Mutations of a nanobody modelled against a Streptomyces ferredoxin

The starting design is a 118-residue nanobody (VHH), modelled on a largely helical surface of a Streptomyces ferredoxin, possibly one domain of the full protein.

Target sequence: MTNGTVAAPTPAAPAALPGLTAAVREVLRLPTRDTVTDSQARGADCVWCGRGALNAETAVDLGEQHDETGTGWFPRACLKCAADRAHKGLFAHTPACEQCVDEAVLCPVGRALYRLVREGRRA

Starting design: EVQLQASGGGLVQPGGSLRLSCAASGIILNNSIVSWYRQAPGKQREVVATIIRNVVLEYQDSVEGRFTISRDMAKNTVYLQMNSLKPEDTAVYFCNALDSSKGLQDYWGQGTQVTVSS

Structure prediction before any mutation:
């Protein structure tokens, strides 16, 4: 039997993953608008590593953010950066989350973070 | 050297039960995100259940309520208790560990066959 070898990635992630709420984005620790370039702010480049030409099928839409003046900006991330942040977030979130302690299957933050980790493994 | 060994598969009648084990050496599973995956013939590998420490993160909808993922910290082992088995559960089951200290590096065990046949 096959020993876990994966022949091809399954990128099919939508432009915005379900469950990327404000609570999830807080755990990912997005940069502030003034620390990123204009290309990062408009979603052309990865908000963390700066990688350009993000793939529309694999880029993670982090949702509209507002700076301190109320001006919107639209960060996106590559799957690798999103997965790395989500991986760290899972280990920080799960011991501190009351829902995860009681019934983790129902914890939307933990599930969303894990989904990002899974998607990054496929890339 | 990291090794994951999945075991406990077999042939069982519908409605029966099996317990799969994933034992690890070379990594500490409590420091990993551990998942059970399955792959039926001609289908893509799919996640069945995922645990981090004592926290269950996911069950596939079709197995929720019937399967239970758990771990034994002393034995560095993760289990999948499969109850009320259906023919649709027939697949090779694999365990996977994504180590927390090494980013996105993951490890796969050899699969164990589960066959549910009336």
């Amino acid at each position: 039997m096959t020993n876990g070898t994966v022949a091809a990635p399954t990128p099919a992630a939508p432009a915005a993953l379900p469950g990327l709420t404000a609570a999830v984005r807080e755990v990912l620790r997005l940069p502030t608008r003034d620390t990123v370039t204009d290309s990062q702010a408009r979603g052309a480049d990865c908000v963390w590593c700066g990688r350009g030409a993000l793939n529309a099928e694999t880029a993670v839409d982090l949702g509209e953010q507002h700076d301190e003046t109320g001006t919107g900006w639209f960060p996106r991330a590559c799957l690798k950066c999103a997965a790395d942040r989500a991986h760290k977030g899972l280990f920080a979130h799960t011991p501190a989350c009351e829902q995860c302690v009681d019934e983790a299957v129902l914890c939307p933050v933990g599930r969303a973070l894990y989904r990002l980790v899974r998607e990054g493994r496929r890339a | 050297e990291v090794q994951l060994q999945a075991s406990g598969g077999g042939l069982v009648q519908p409605g029966g039960s099996l317990r799969l084990s994933c034992a690890a050496s070379g990594i500490i599973l409590n420091n990993s995100i551990v998942s059970w995956y399955r792959q039926a013939p001609g289908k893509q590998r799919e996640v069945v259940a995922t645990i981090i420490r004592n926290v269950v993160l996911e069950y596939q909808d079709s197995v929720e309520g019937r399967f239970t993922i758990s771990r034994d910290m002393a034995k560095n082992t993760v289990y999948l208790q499969m109850n009320s088995l259906k023919p649709e559960d027939t697949a090779v089951y694999f365990c996977n560990a994504l180590d927390s200290s090494k980013g996105l590096q993951d490890y796969w065990g050899q699969g164990t066959q589960v066959t549910v046949s009336s």

Residues are numbered sequentially along each chain, without an antibody numbering scheme. All structures and outcomes are computed, and no comparison rests on an assay.

In CDR1, binder I33 lies against target F91 and Y114, and binder S35 hydrogen-bonds to that tyrosine. CDR2 covers a mostly nonpolar stretch that includes target L90, F91, T94, A104, V105 and Y114, while its E58 forms a salt bridge with target R118. CDR3 reaches target A83, H87 and F91. Binder Y37, N96 and D106 converge on target R121. Each round mutates the reference, meaning the best design so far, and is compared with it.

Round 1. V55→I lengthens a CDR2 side chain that rests against target T94, C100 and A104. Relative to the starting design, the mutant is predicted to bind better. I55 contacts target T94 and V101, and the extra carbon probably fits this mostly nonpolar patch more closely. Elsewhere, binder I33 trades target Y114 for H87 and V117, and binder S35 loses its hydrogen bond. The mutant becomes the reference.

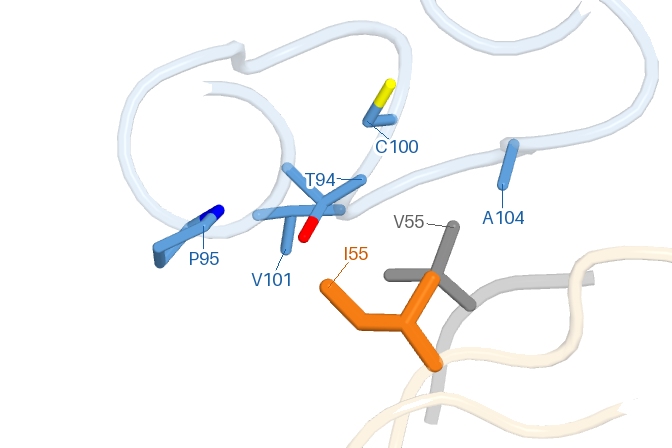
V55→I near target T94, C100, V101 and A104, with the old side chain gray, the new one orange and target residues blue. Throughout, dashed lines are the polar contacts of just the one model drawn; only those that persist from model to model count as bonds in the text.

Round 2. D99→I replaces a CDR3 aspartate that only grazes target H87. Predicted binding improves. I99 is just as peripheral, and binder I33 loses touch with target V117, so the contacts do not explain the gain. Removing a negative charge from the edge of the interface may help. The mutation is carried forward.

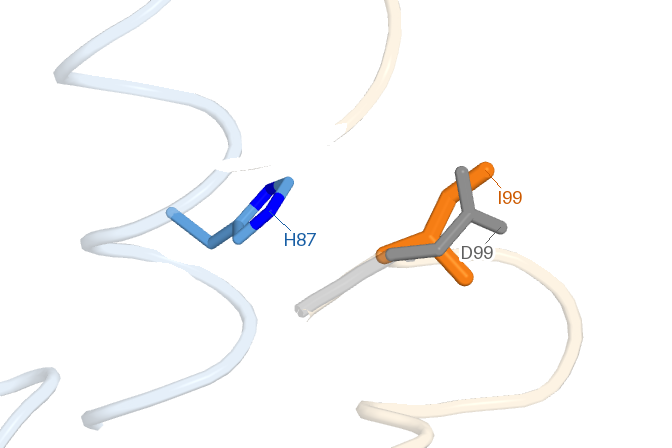
D99→I beside target H87.

Round 3. S32→H puts a ring at a CDR1 position in marginal contact with target F91. This makes for a worse predicted binder. H32 gains no real hold on F91, while binder L98 and S100 lose hydrogen bonds to target H87 and D84, respectively. The larger residue may unsettle CDR3. Serine stays.

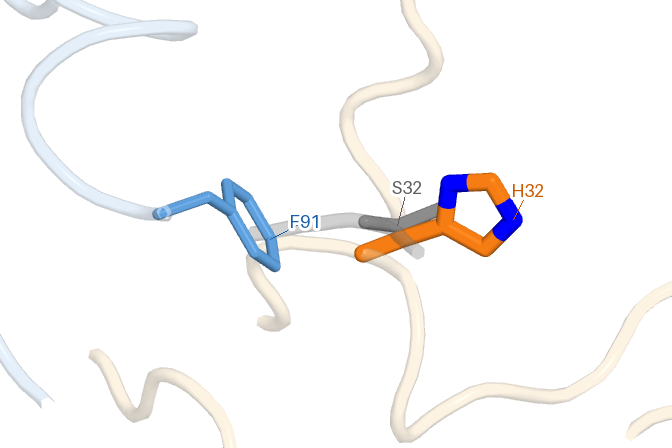
S32→H beside target F91.

Round 4. L104→I moves the branch point of a CDR3 side chain lying against target A83, D84 and H87. The mutation pushes predicted binding downward. I104 leaves D84 and reaches target V117, G120 and R121, but binder I33 loses target F91 and binder S100 loses its hydrogen bond to target K88. Branching next to the backbone may shift the loop at a cost the new contacts do not repay. Leucine is retained.

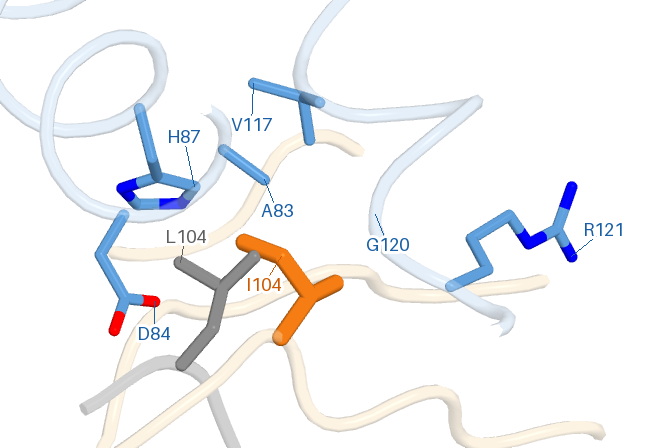
L104→I among target A83, D84, H87, V117, G120 and R121.

Round 5. N96→H alters a CDR3 residue that hydrogen-bonds to target R121. Relative to the reference, the mutant is expected to bind worse. H96 keeps the bond and also leans on the arginine, so the contacts leave the decline unexplained. A compact amide may simply fit better here, and N96 remains.

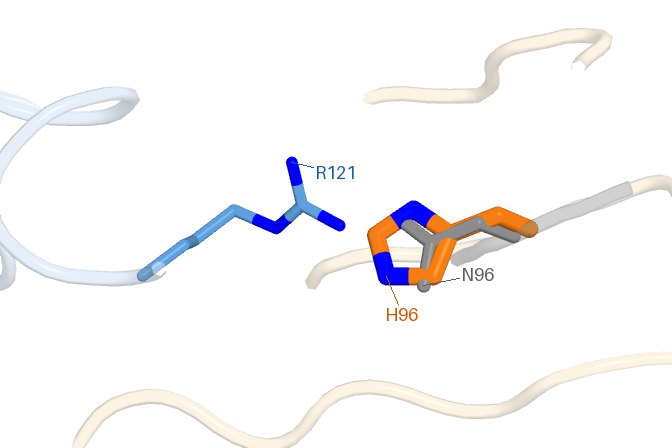
N96→H beside target R121.

Round 6. I55→V shortens the CDR2 side chain touching target T94 and V101. Computed binding is reduced. V55 loses both partners and meets target C100 instead, which supports the idea that isoleucine's reach matters. The reference keeps I55.

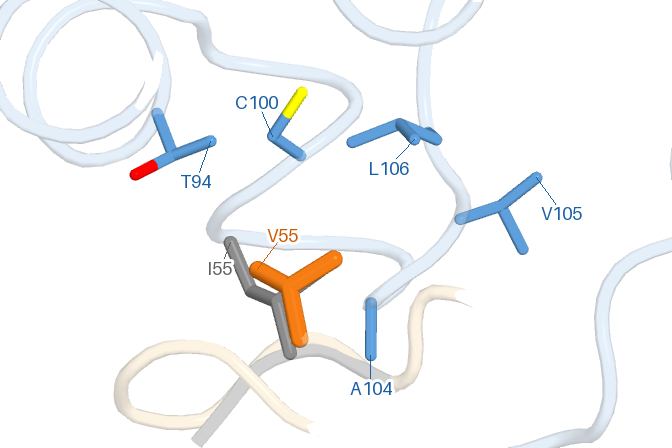
I55→V near target T94, C100 and A104, with the old binder laid onto the new pose.

Round 7. S35→W introduces a large aromatic group where the CDR1 serine only brushes target Y114 and R121. The result is a binder of about the same predicted strength. W35 hydrogen-bonds to Y114 and lies against Y114, V117 and R121. The cost of accommodating the ring may cancel the value of these contacts. The mutation is not adopted.

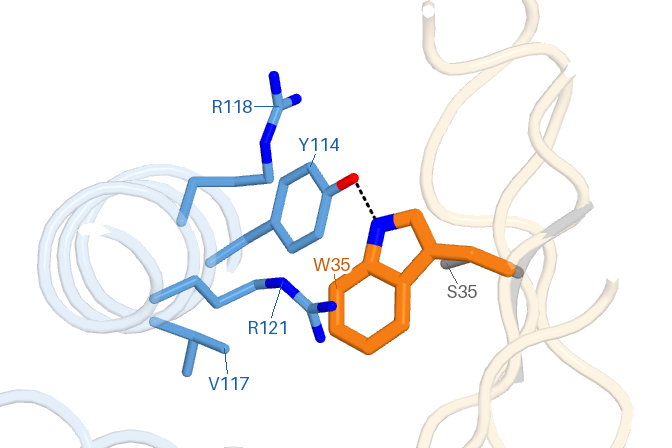
S35→W near target Y114, V117 and R121, with the old binder laid onto the new pose.

Round 8. S32→L makes the CDR1 position at the fringe of target F91 larger and hydrophobic. This drives predicted binding sharply downward. The mutant cannot be placed reliably on the target, so its contacts cannot be interpreted. As with histidine, added bulk may disturb the loops. The reference is unchanged.

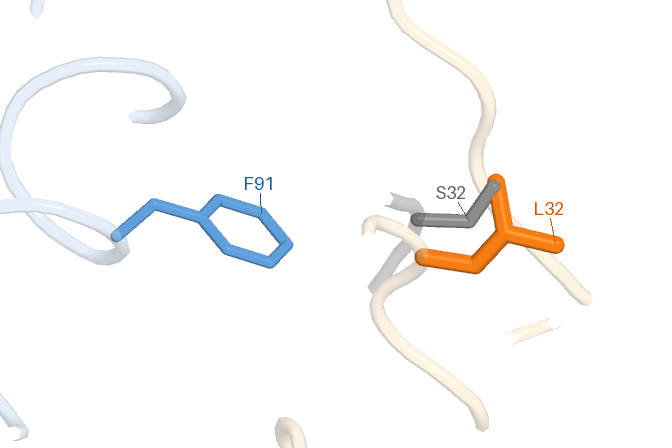
S32→L with target F91.

Round 9. I99→R places a positive charge at the CDR3 position that skims target H87. Relative to the reference, predicted binding is about the same. R99 also stays at the margin, and binder I33 regains target V117. The earlier gain at position 99 therefore seems not to require a hydrophobic residue. I99 is kept.

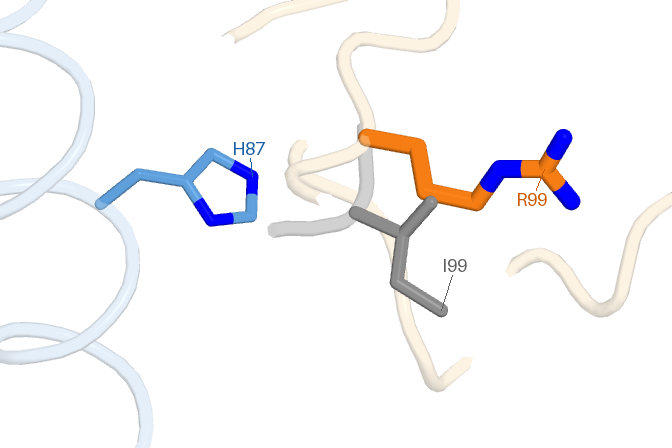
I99→R beside target H87.

Round 10. I52→F enlarges a CDR2 residue seated against target L90 and F91. Predicted binding is greatly reduced, and no dependable binding geometry emerges. Isoleucine plausibly fills the available space already, leaving too little for a rigid ring. I52 stays.

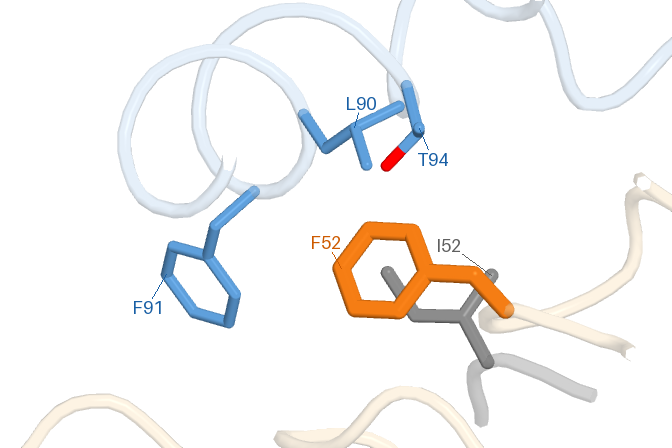
I52→F with target L90, F91 and T94.

Round 11. I99→F substitutes an aromatic ring for the CDR3 isoleucine in slight contact with target H87. The modelled binder is essentially unchanged in strength. F99 hardly engages H87, although binder S100 now rests against target K88. Isoleucine, arginine and phenylalanine behave alike, suggesting that losing the aspartate is what counts. The reference retains I99.

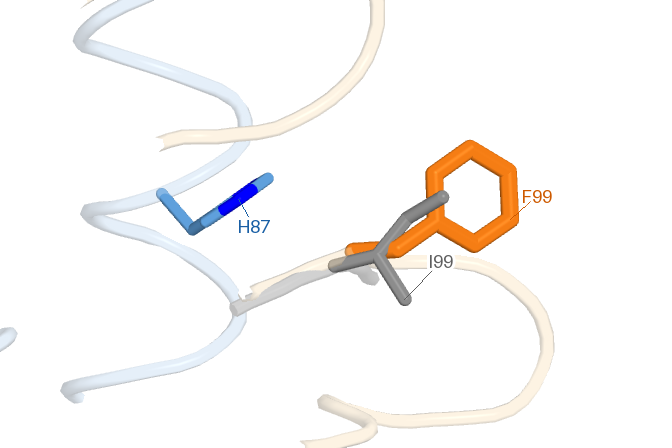
I99→F beside target H87.

Round 12. S32→Y brings a bulky, hydroxyl-bearing ring to the CDR1 site that glances off target F91. Computed binding falls steeply. Y32 does little with F91. Binder L98 and L104 no longer lie against target H87, which binder I99 now meets, and binder S100 loses its hydrogen bond to target K88. Bulk here again appears to displace CDR3, and the mutation is dropped.

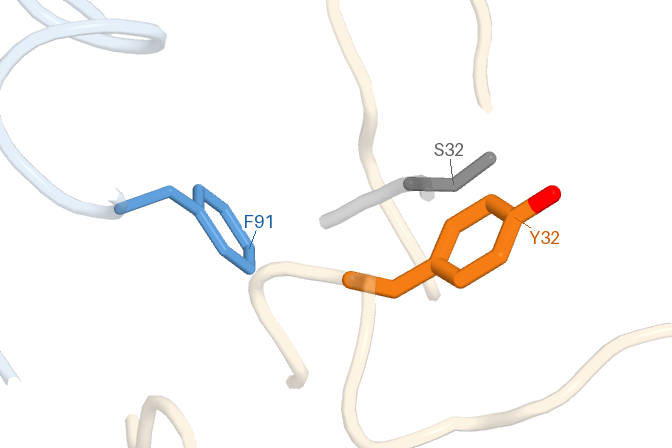
S32→Y beside target F91.

Round 13. V56→F enlarges a CDR2 residue that, in the reference, makes only faint contact with target A104 and V105. The mutant is predicted to bind far worse. Its position on the target is too uncertain to reveal a cause, though the ring may crowd the site or distort CDR2. V56 is retained.

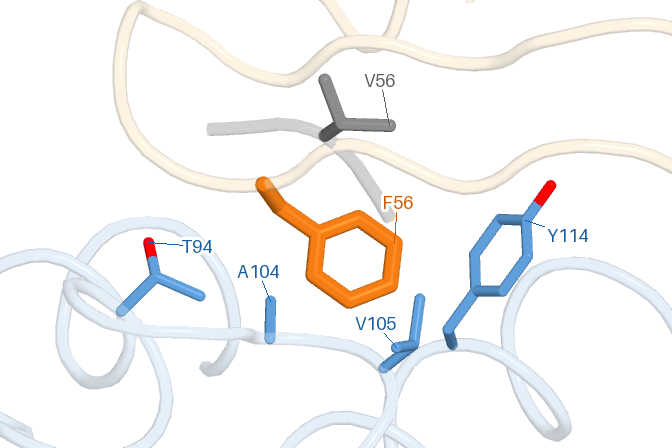
V56→F near target T94, A104, V105 and Y114, with the variant laid onto the earlier design's pose.

Round 14. L98→H changes a CDR3 residue that lies against target H87 and R121 and hydrogen-bonds to H87 through its backbone. Expected binding is reduced. H98 preserves all these interactions, so the contacts offer no explanation. A polar ring may cover this surface less favorably than leucine, which stays.

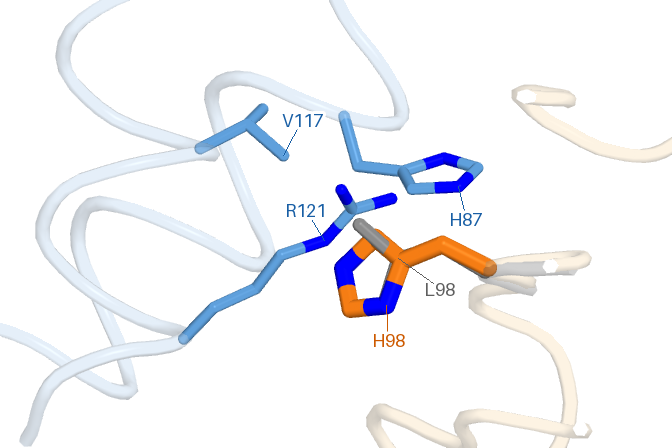
L98→H near target H87, V117 and R121.

Round 15. R53→F replaces a CDR2 arginine that rests on target F91 and hydrogen-bonds to its backbone. This yields a better predicted binder. F53 gives up the hydrogen bond but contacts both F91 and P95 of the target. Aromatic rings pair well with phenylalanine and proline, and this nonpolar contact probably outweighs the lost bond. The mutant becomes the reference.

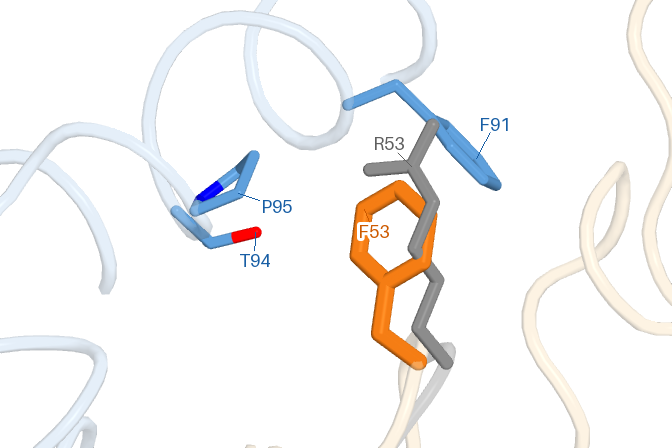
R53→F near target F91, T94 and P95.

Round 16. I55→V, now alongside binder F53, trims the side chain that contacts target T94 and V101. The mutation moves predicted binding downward. V55 keeps T94 and reaches target A104, V105 and L106, but loses V101, and binder L57 loses target L90. Valine lacks the V101 contact in every design examined, which may account for the preference. I55 remains.

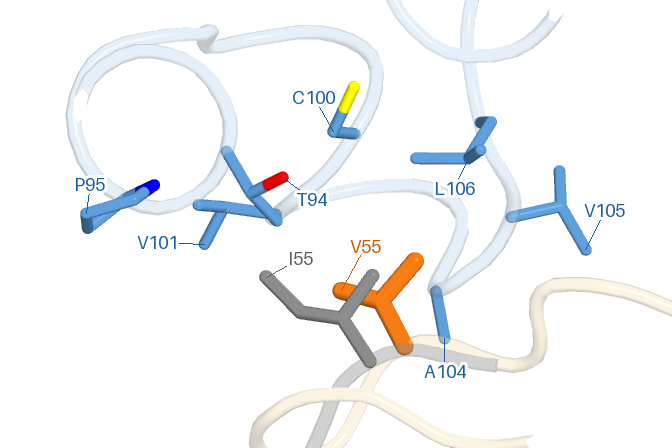
I55→V among target T94, V101, A104, V105 and L106.

Round 17. S32→E adds length and negative charge to the CDR1 residue at the edge of target F91. Relative to the reference, the mutant is computed to bind worse. E32 forms no persistent contact with the target. Every replacement tried here is larger than serine and fares worse whatever its chemistry, which suggests a limit on size. S32 is kept.

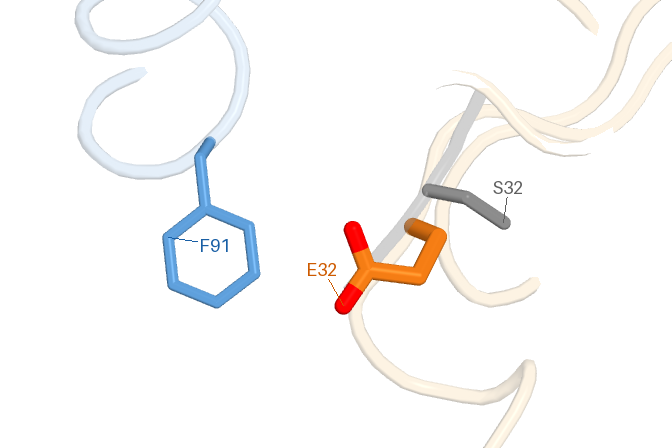
S32→E with target F91.

The best design is the reference from round 15, carrying R53→F, V55→I and D99→I. It is predicted to bind far better than the starting design, and its interface is modelled with moderate confidence.

Final design: EVQLQASGGGLVQPGGSLRLSCAASGIILNNSIVSWYRQAPGKQREVVATIIFNIVLEYQDSVEGRFTISRDMAKNTVYLQMNSLKPEDTAVYFCNALISSKGLQDYWGQGTQVTVSS

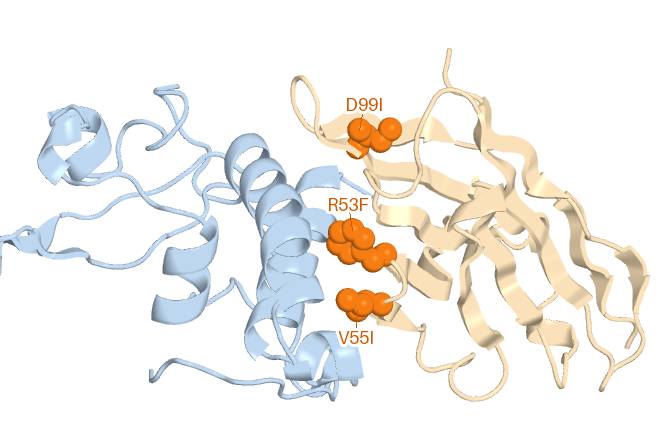
The final complex, with the target pale blue, the binder pale orange and side chains that differ from the start shown as orange spheres.

The predictions favor a binder that covers the target's nonpolar surface with closely fitted side chains. In CDR2, this means an aromatic residue at 53 against target F91 and P95, isoleucine rather than valine at 55 against target T94 and V101, and isoleucine rather than phenylalanine at 52 against target L90 and F91. In CDR3, leucines at 98 and 104 are preferred against target H87. Binder I33 and L57 extend this cover, although neither is varied.

Polar partners complete the modelled interface. Binder Y37, N96 and D106 engage target R121, binder T50 and E58 hydrogen-bond to target Y114, E58 also pairs with target R118, and binder S100 hydrogen-bonds to target D84 and K88. Of these binder residues, only N96 is mutated, and asparagine is favored over histidine.

The predictions argue against enlarging binder S32, placing phenylalanine at 52 or 56, histidine at 98 or isoleucine at 104, and keeping aspartate at the otherwise tolerant position 99. Position 35 accepts tryptophan without benefit, so added contacts alone are a poor guide to what this target favors.